Mutations in a minibinder designed against methionyl-tRNA formyltransferase

The target was methionyl-tRNA formyltransferase from Eubacteriales.

Target sequence: MDFQKNEVTALRIVFMGTPEFAVPSLEMLVREGYEVVTVVTQPDKPKGRGKKTAMPPVKEFAIKNNIEVLQPSKVKTPEFVNAIRDLKPDLLVTAAYGKILPQDVLDIPPYGA

Starting binder: SPFIFEVRFGDGFTVKVYPYNEDLEKIREVVIKILKRAFRANGQDPSEEIEEMIEEVERLRRQ

The two are predicted to dock like this:
């Protein structure tokens, strides 16, 4: 049990990223013991013959590390904004996510105020 | 609106950090780690400007 992770300074992180570029930053957060409460990626893409899909590298990492994954088809919706707000993040990190976030996400009031 | 820390890489990728906690002292270390890791993963050394940017914002909040 890591007592320091339960201190007031513990941070809740939502990480948004899709390609391999983003994986090292997410991996560092997990290895350093930060609380990544949810990962947001672009939807899985069709790949190769047979119309099989391939998951984004960030999703693959998140699944291996038992981190919740969200894959909204649209981010400019009340549903997405509410989902992020309900996670009560201290930080939202984007690393090559692939969509422009709506102002309503950026305007979410500070958690714990 | 929260402060936004943004770094653009030469390949067109961007890393952004949106703090929702206004106590930048709590988040400073993790933001620096995120940005430095992204630079190193792209075969680059982190710029001194990133660290100065974070320190300058922190200084302004203390005033």
């Amino acid at each position: 049990m890591d007592f320091q992770k339960n201190e007031v300074t513990a941070l809740r992180i939502v990480f948004m990223g899709t390609p391999e570029f983003a994986v090292p930053s997410l991996e560092m957060l997990v290895r350093e013991g930060y609380e990544v409460v949810t990962v947001v990626t672009q939807p899985d893409k069709p790949k190769g013959r047979g119309k099989k899909t391939a998951m984004p590298p960030v999703k693959e990492f998140a699944i291996k590390n038992n981190i919740e994954v969200l894959q909204p088809s649209k981010v400019k919706t009340p549903e997405f904004v509410n989902a992020i707000r309900d996670l009560k993040p201290d930080l939202l990190v984007t690393a090559a996510y692939g969509k422009i976030l709506p102002q309503d996400v950026l305007d979410i009031p500070p958690y714990g105020a | 609106s929260p402060f936004i820390f943004e770094v653009r890489f030469g390949d067109g990728f961007t890393v952004k950090v949106y703090p929702y906690n206004e106590d930048l002292e709590k988040i400073r270390e993790v933001v620096i780690k995120i940005l430095k890791r992204a630079f190193r993963a792209n075969g680059q050394d982190p710029s001194e400007e990133i660290e100065e940017m974070i320190e300058e914002v922190e200084r302004l909040r203390r005033q």

All structures and binding outcomes were predicted by computation, and none were measured.

A variant with F to M at position 9, D to N at 11, K to P at 33 and A to S at 41 was predicted to greatly underperform the template (the best design so far, initially the starting binder). It found no reliable binding position. Proline removed the salt bridge from binder K33 to target E32 and may have distorted the binder's helix.

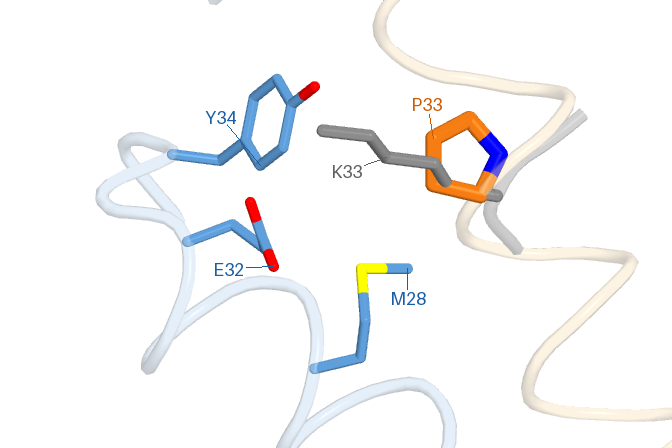
K to P at position 33, overlaid on the template's pose near target M28, E32 and Y34, with the old side chain gray, the new one orange and target residues blue. The close-ups each come from a single predicted structure, whose polar contacts are dashed; a bond that most other predictions lack is treated as absent in the text.

When D to F at position 11, F to V at 13, K to F at 26 and A to M at 41 were introduced, predicted binding was much worse. Binder F26 added contacts with target I13 and L91, but the small V13 kept only target F21, losing P19 and A96. The added hydrophobic packing evidently did not offset the other changes.

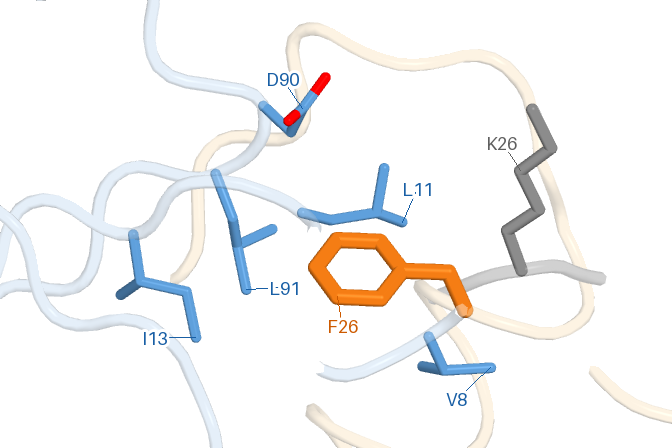
K to F at position 26, with target L11, I13 and L91.

Relative to the template, V to N at position 15, Y to R at 20, N to S at 21 and V to F at 30 greatly weakened the predicted association. The complex could not be modelled confidently. Binder V15 had rested against target F21 and A95, and binder Y20 against target L91, L92 and I108, nonpolar surfaces that probably suited asparagine and arginine poorly.

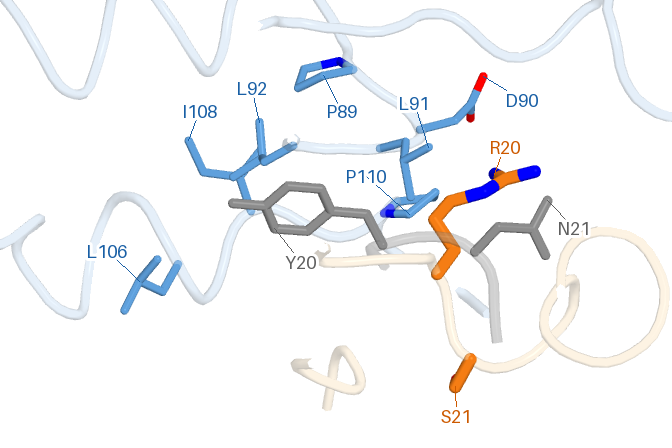
Y to R at position 20 and N to S at 21, with target P89, D90, L92 and I108.

The variant with F to H at position 13, V to T at 17, Y to H at 20 and R to Q at 37 was a far weaker predicted binder than the template. Its placement was uncertain. Three hydrophobic contacts had become more polar at once, including that of binder V17 with target V93, plausibly making them costlier to bury.

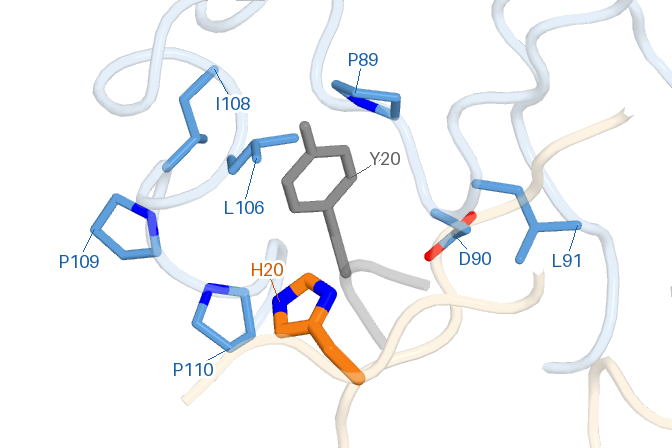
Y to H at position 20, overlaid on the template's pose near target P89, D90 and I108.

Versus the template, the variant with S to D at position 1, Y to N at 18, E to S at 22 and I to E at 27 was expected to be much the weaker binder. No dependable complex emerged. Asparagine was probably too small to replace binder Y18 against target L92, L101 and L106, while glutamate put a charge where binder I27 had met target L11 and L91.

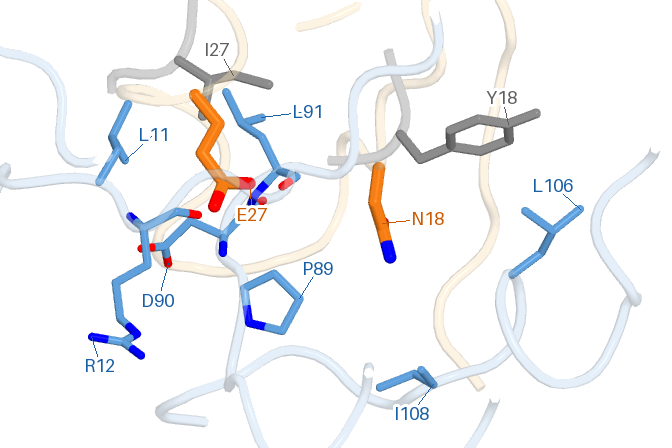
Y to N at position 18 and I to E at 27, overlaid on the template's pose near target L11, L91 and L106.

Grafting K to R at position 16, Y to F at 20, N to T at 21 and K to A at 26 onto the template improved its predicted grip, and this variant became the template. Binder F20 lost the tyrosine's hydrogen bond to target V105 but still packed against P89, D90, L92 and I108, and gained a backbone hydrogen bond with Y111. Binder T21 gave up the hydrogen bonds to target D90, A26 only grazed target L11, and R16 kept the backbone pairing with target T94. The lost polar bonds thus appeared dispensable, although no single mutation could be credited.

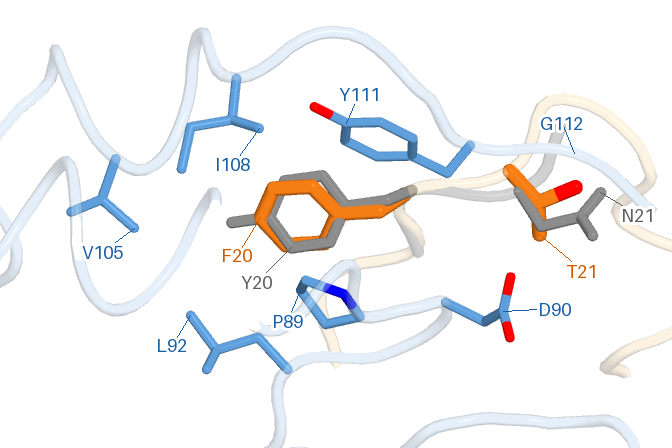
Y to F at position 20 and N to T at 21, with target D90, L92, V105, I108 and Y111.

A variant with F to I at position 13, R to V at 16, I to L at 27 and N to L at 42 was predicted to underperform the new template. Binder V16 preserved the backbone bond to target T94, and L42 packed against target F21. However, binder I13 lost target P19 and A96, and L27 withdrew from target L11 and L91, suggesting a net loss of packing.

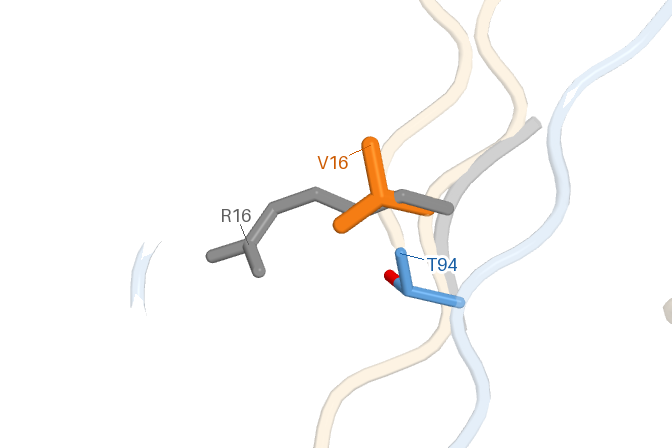
R to V at position 16, with target T94.

When F to K at position 9, P to Y at 19, R to H at 37 and A to R at 41 were introduced, predicted binding was worse. Binder Y19 reached target L91, but H37 lost target S25. The charged binder residues K9 and R41 no longer held target F21 and P24, respectively, consistent with those rings preferring nonpolar partners.

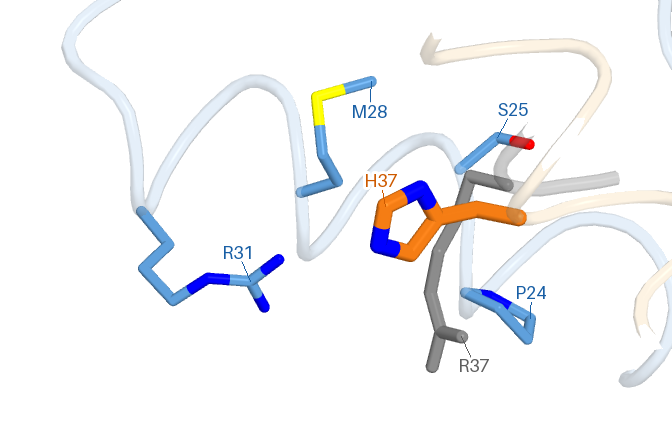
R to H at position 37, with target P24, S25 and M28.

Relative to the template, V to I at position 15, F to R at 20, V to K at 30 and I to V at 34 sharply weakened the predicted association. The binder could not be placed reliably. Charges replacing binder F20, and V30 beside target Y34, were likelier causes than the two conservative mutations.

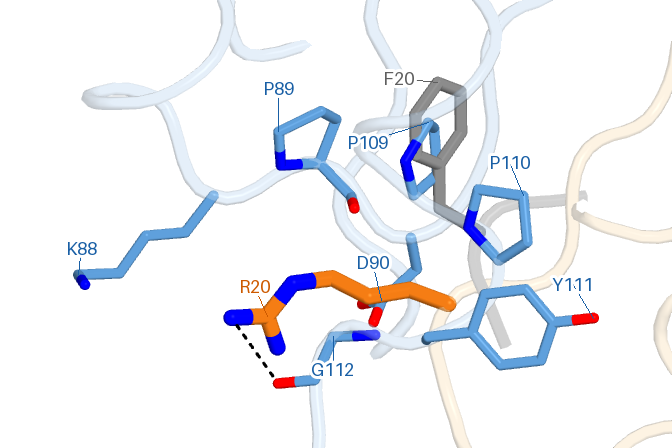
F to R at position 20, with target P89, D90, P110 and Y111.

The variant with F to I at position 20, I to Y at 34, R to V at 37 and A to F at 41 was a weaker predicted binder than the template. Binder I20 kept its packing partners but lost the backbone bond to target Y111. Binder Y34 added target F15, S25 and M28 and a hydrogen bond to T94, while binder K33 lost some contact with target E32 and Y34. The bulky tyrosine may have shifted the helix despite touching more of the target.

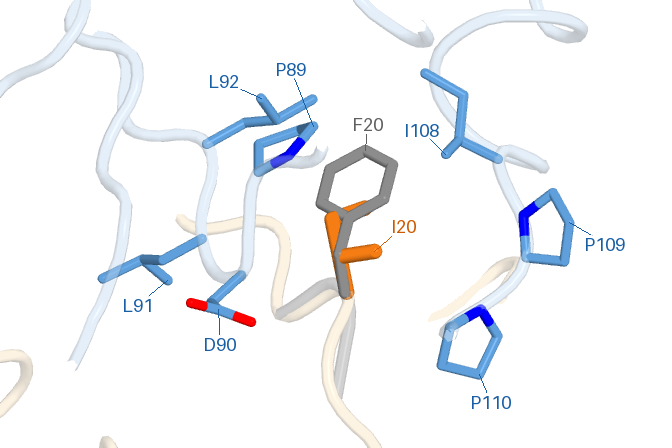
F to I at position 20, with target P89, D90, L92 and I108.

Versus the template, the variant with D to E at position 11, F to I at 13, V to L at 15 and A to D at 38 was expected to bind far more weakly. Binder I13 again retained only target F21, while L15 lost F21 and merely brushed A95. Binder D38 formed a hydrogen bond with target S25, apparently little compensation for thinner packing along the strand.

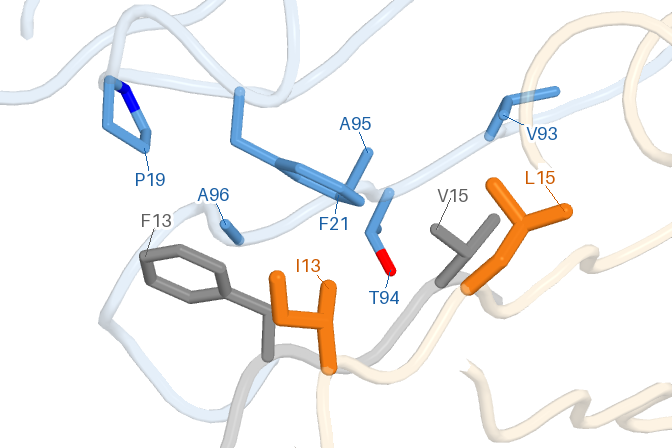
F to I at position 13 and V to L at 15, with target P19, F21, A95 and A96.

Grafting F to M at position 9, E to Q at 22, I to L at 34 and N to W at 42 onto the template greatly loosened its predicted grip. Binder M9 left target F21, Q22 left target P110, and W42 found no stable partner. Binder L34 traded target L29 for S25 and M28, suggesting that side-chain shape mattered there as well as hydrophobicity.

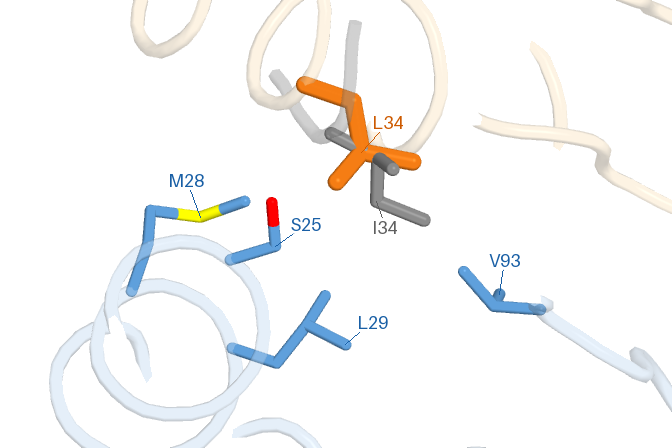
I to L at position 34, with target S25, M28, L29 and V93.

A variant with F to D at position 20, E to M at 22, I to Y at 34 and N to S at 42 was predicted to fall far short of the template. It yielded no trustworthy bound structure. Binder Y34 had allowed docking before, so suspicion fell on binder D20, which brought a negative charge to a hydrophobic site beside target D90.

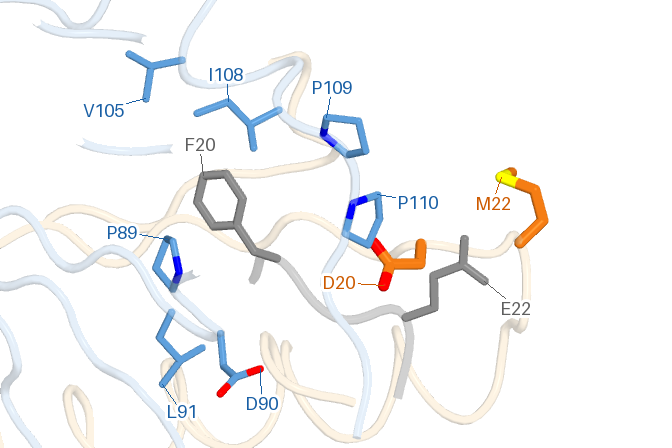
F to D at position 20 and E to M at 22, overlaid on the template's pose near target D90, I108 and P110.

When F to L at position 13, R to Q at 16, F to M at 20 and E to D at 22 were introduced, predicted binding was about the same, and the template was retained. Binder M20 kept the phenylalanine's packing partners and added target L91, so a flexible nonpolar chain seemed acceptable. Binder Q16 added a hydrogen bond to target T94. Binder L13 lost target P19 and A96, a loss that was therefore tolerable in this combination.

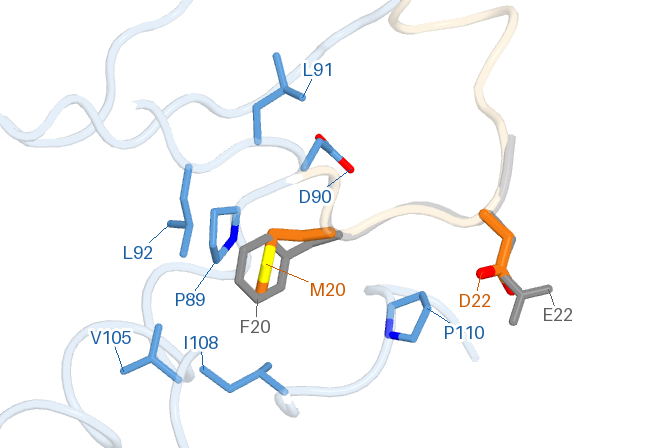
F to M at position 20 and E to D at 22, with target L91, L92, I108 and P110.

Relative to the template, P to K at position 2, F to L at 9, R to H at 16 and K to M at 33 greatly weakened the predicted association. No convincing docking was obtained. Methionine could reproduce neither the salt bridge from binder K33 to target E32 nor its hydrogen bond to target Y34, which may have contributed.

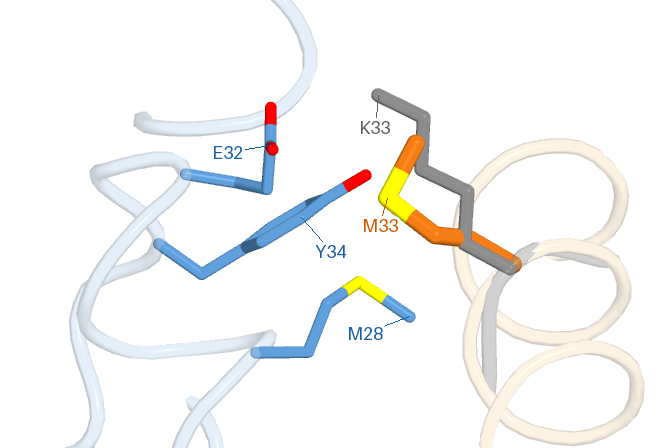
K to M at position 33, with target M28, E32 and Y34.

The variant with F to M at position 9, F to I at 13, I to H at 34 and R to H at 37 was a much weaker predicted binder than the template. Binder H34 formed hydrogen bonds with target S25 and T94 but lost L29, and binder I27 lost target L11 and L91. With binder I13 also covering less surface, the new polar bonds seemed a poor exchange for hydrophobic packing.

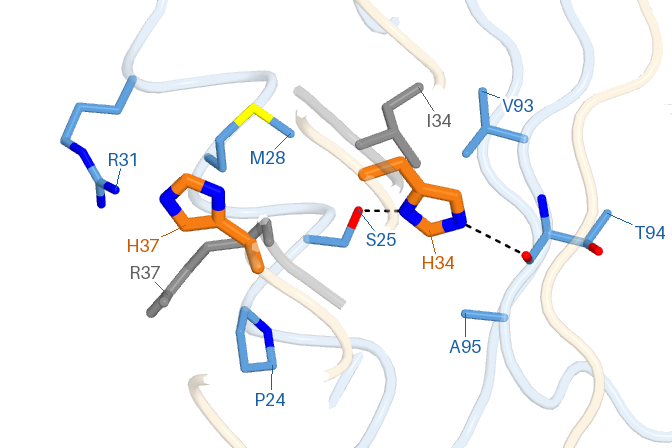
I to H at position 34 and R to H at 37, with target P24, S25, M28, V93 and T94.

Versus the template, the variant with R to I at position 16, P to I at 19, E to Q at 22 and A to L at 38 was expected to be the weaker binder. Binder I16 still paired with target T94, and L38 gained target F21 and S25. The larger leucine may have crowded its neighbours, since binder F9 lost target F21, F13 lost target P19, and T14 lost its backbone bond to target A96.

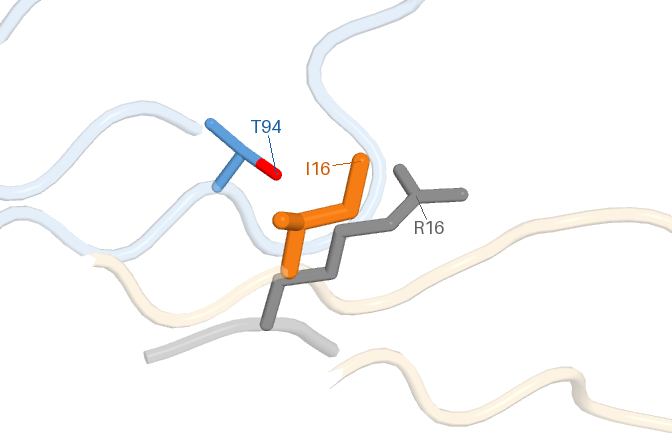
R to I at position 16, with target T94.

Grafting D to V at position 11, F to M at 13, F to W at 20 and A to I at 38 onto the template greatly loosened its predicted grip. Binder W20 reached target I84 and V105 but lost I108, and nearby binder Y18 lost target L101, suggesting that the larger ring disturbed the fit. Binder M13 held only target F21.

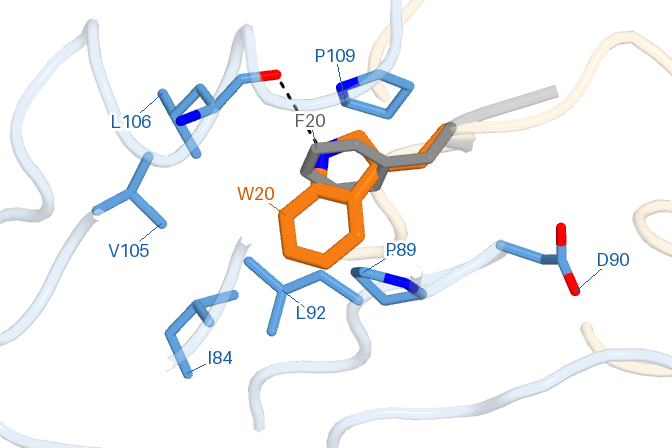
F to W at position 20, with target I84, L92, V105 and L106.

A variant with F to L at position 9, D to N at 11, T to V at 14 and V to I at 15 was predicted to outperform the template, and replaced it. Binder L9 and I15 still packed against target F21, V14 kept the backbone bond to target A96, and N11 remained peripheral. These largely unchanged contacts did not explain the gain, although valine's preference for strands and isoleucine's extra carbon may have helped. Binder L9, N11 and I15 had each appeared in much weaker variants, showing how little a combined outcome revealed about one mutation.

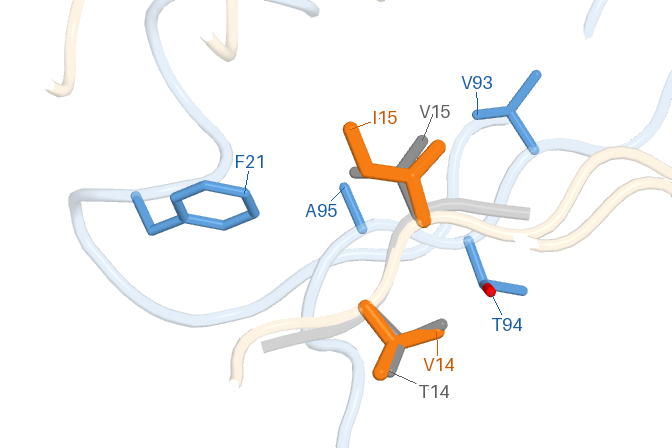
V to I at position 15 and T to V at 14, with target F21, V93, T94 and A95.

This variant was the best overall and was predicted to bind far better than the start, with a confidently modelled interface.

Final binder: SPFIFEVRLGNGFVIRVYPFTEDLEAIREVVIKILKRAFRANGQDPSEEIEEMIEEVERLRRQ

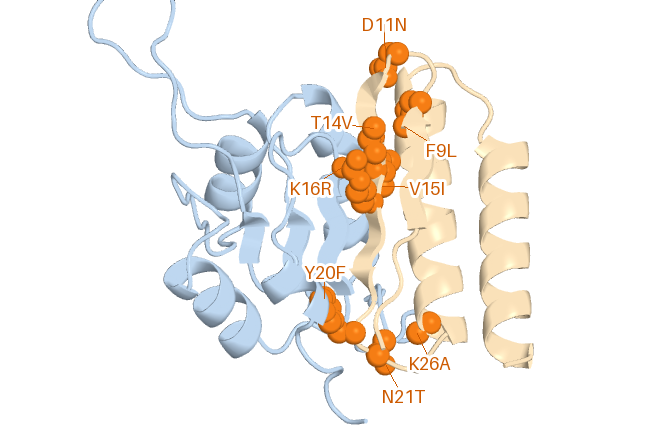
The final complex, with the target pale blue, the binder pale orange and side chains differing from the start as orange spheres.

The predictions favored a binder strand whose backbone at positions 14, 16, 18 and 20 paired with target A96, T94, L92 and D90. Around target F21 they favored leucine or phenylalanine at binder position 9, phenylalanine at 13 (with leucine tolerated once), and isoleucine or valine at 15. Binder Y18 covered target L92, L101 and L106, and position 20 did best with phenylalanine or methionine, whereas every variant with a charge, histidine or tryptophan there fared far worse.

On the binder's helix, the predictions favored I27, V30 and I34 against target L91, Y34 and L29, respectively, and a small A41 against target P24. Binder K33 and R37 combined packing on target M28 with salt bridges to target E32 and E27. Because mutations always came in groups, these preferences remained inferences, but together they argued against charging the hydrophobic contacts, adding bulk at binder positions 34 and 38, or trading close packing for extra hydrogen bonds.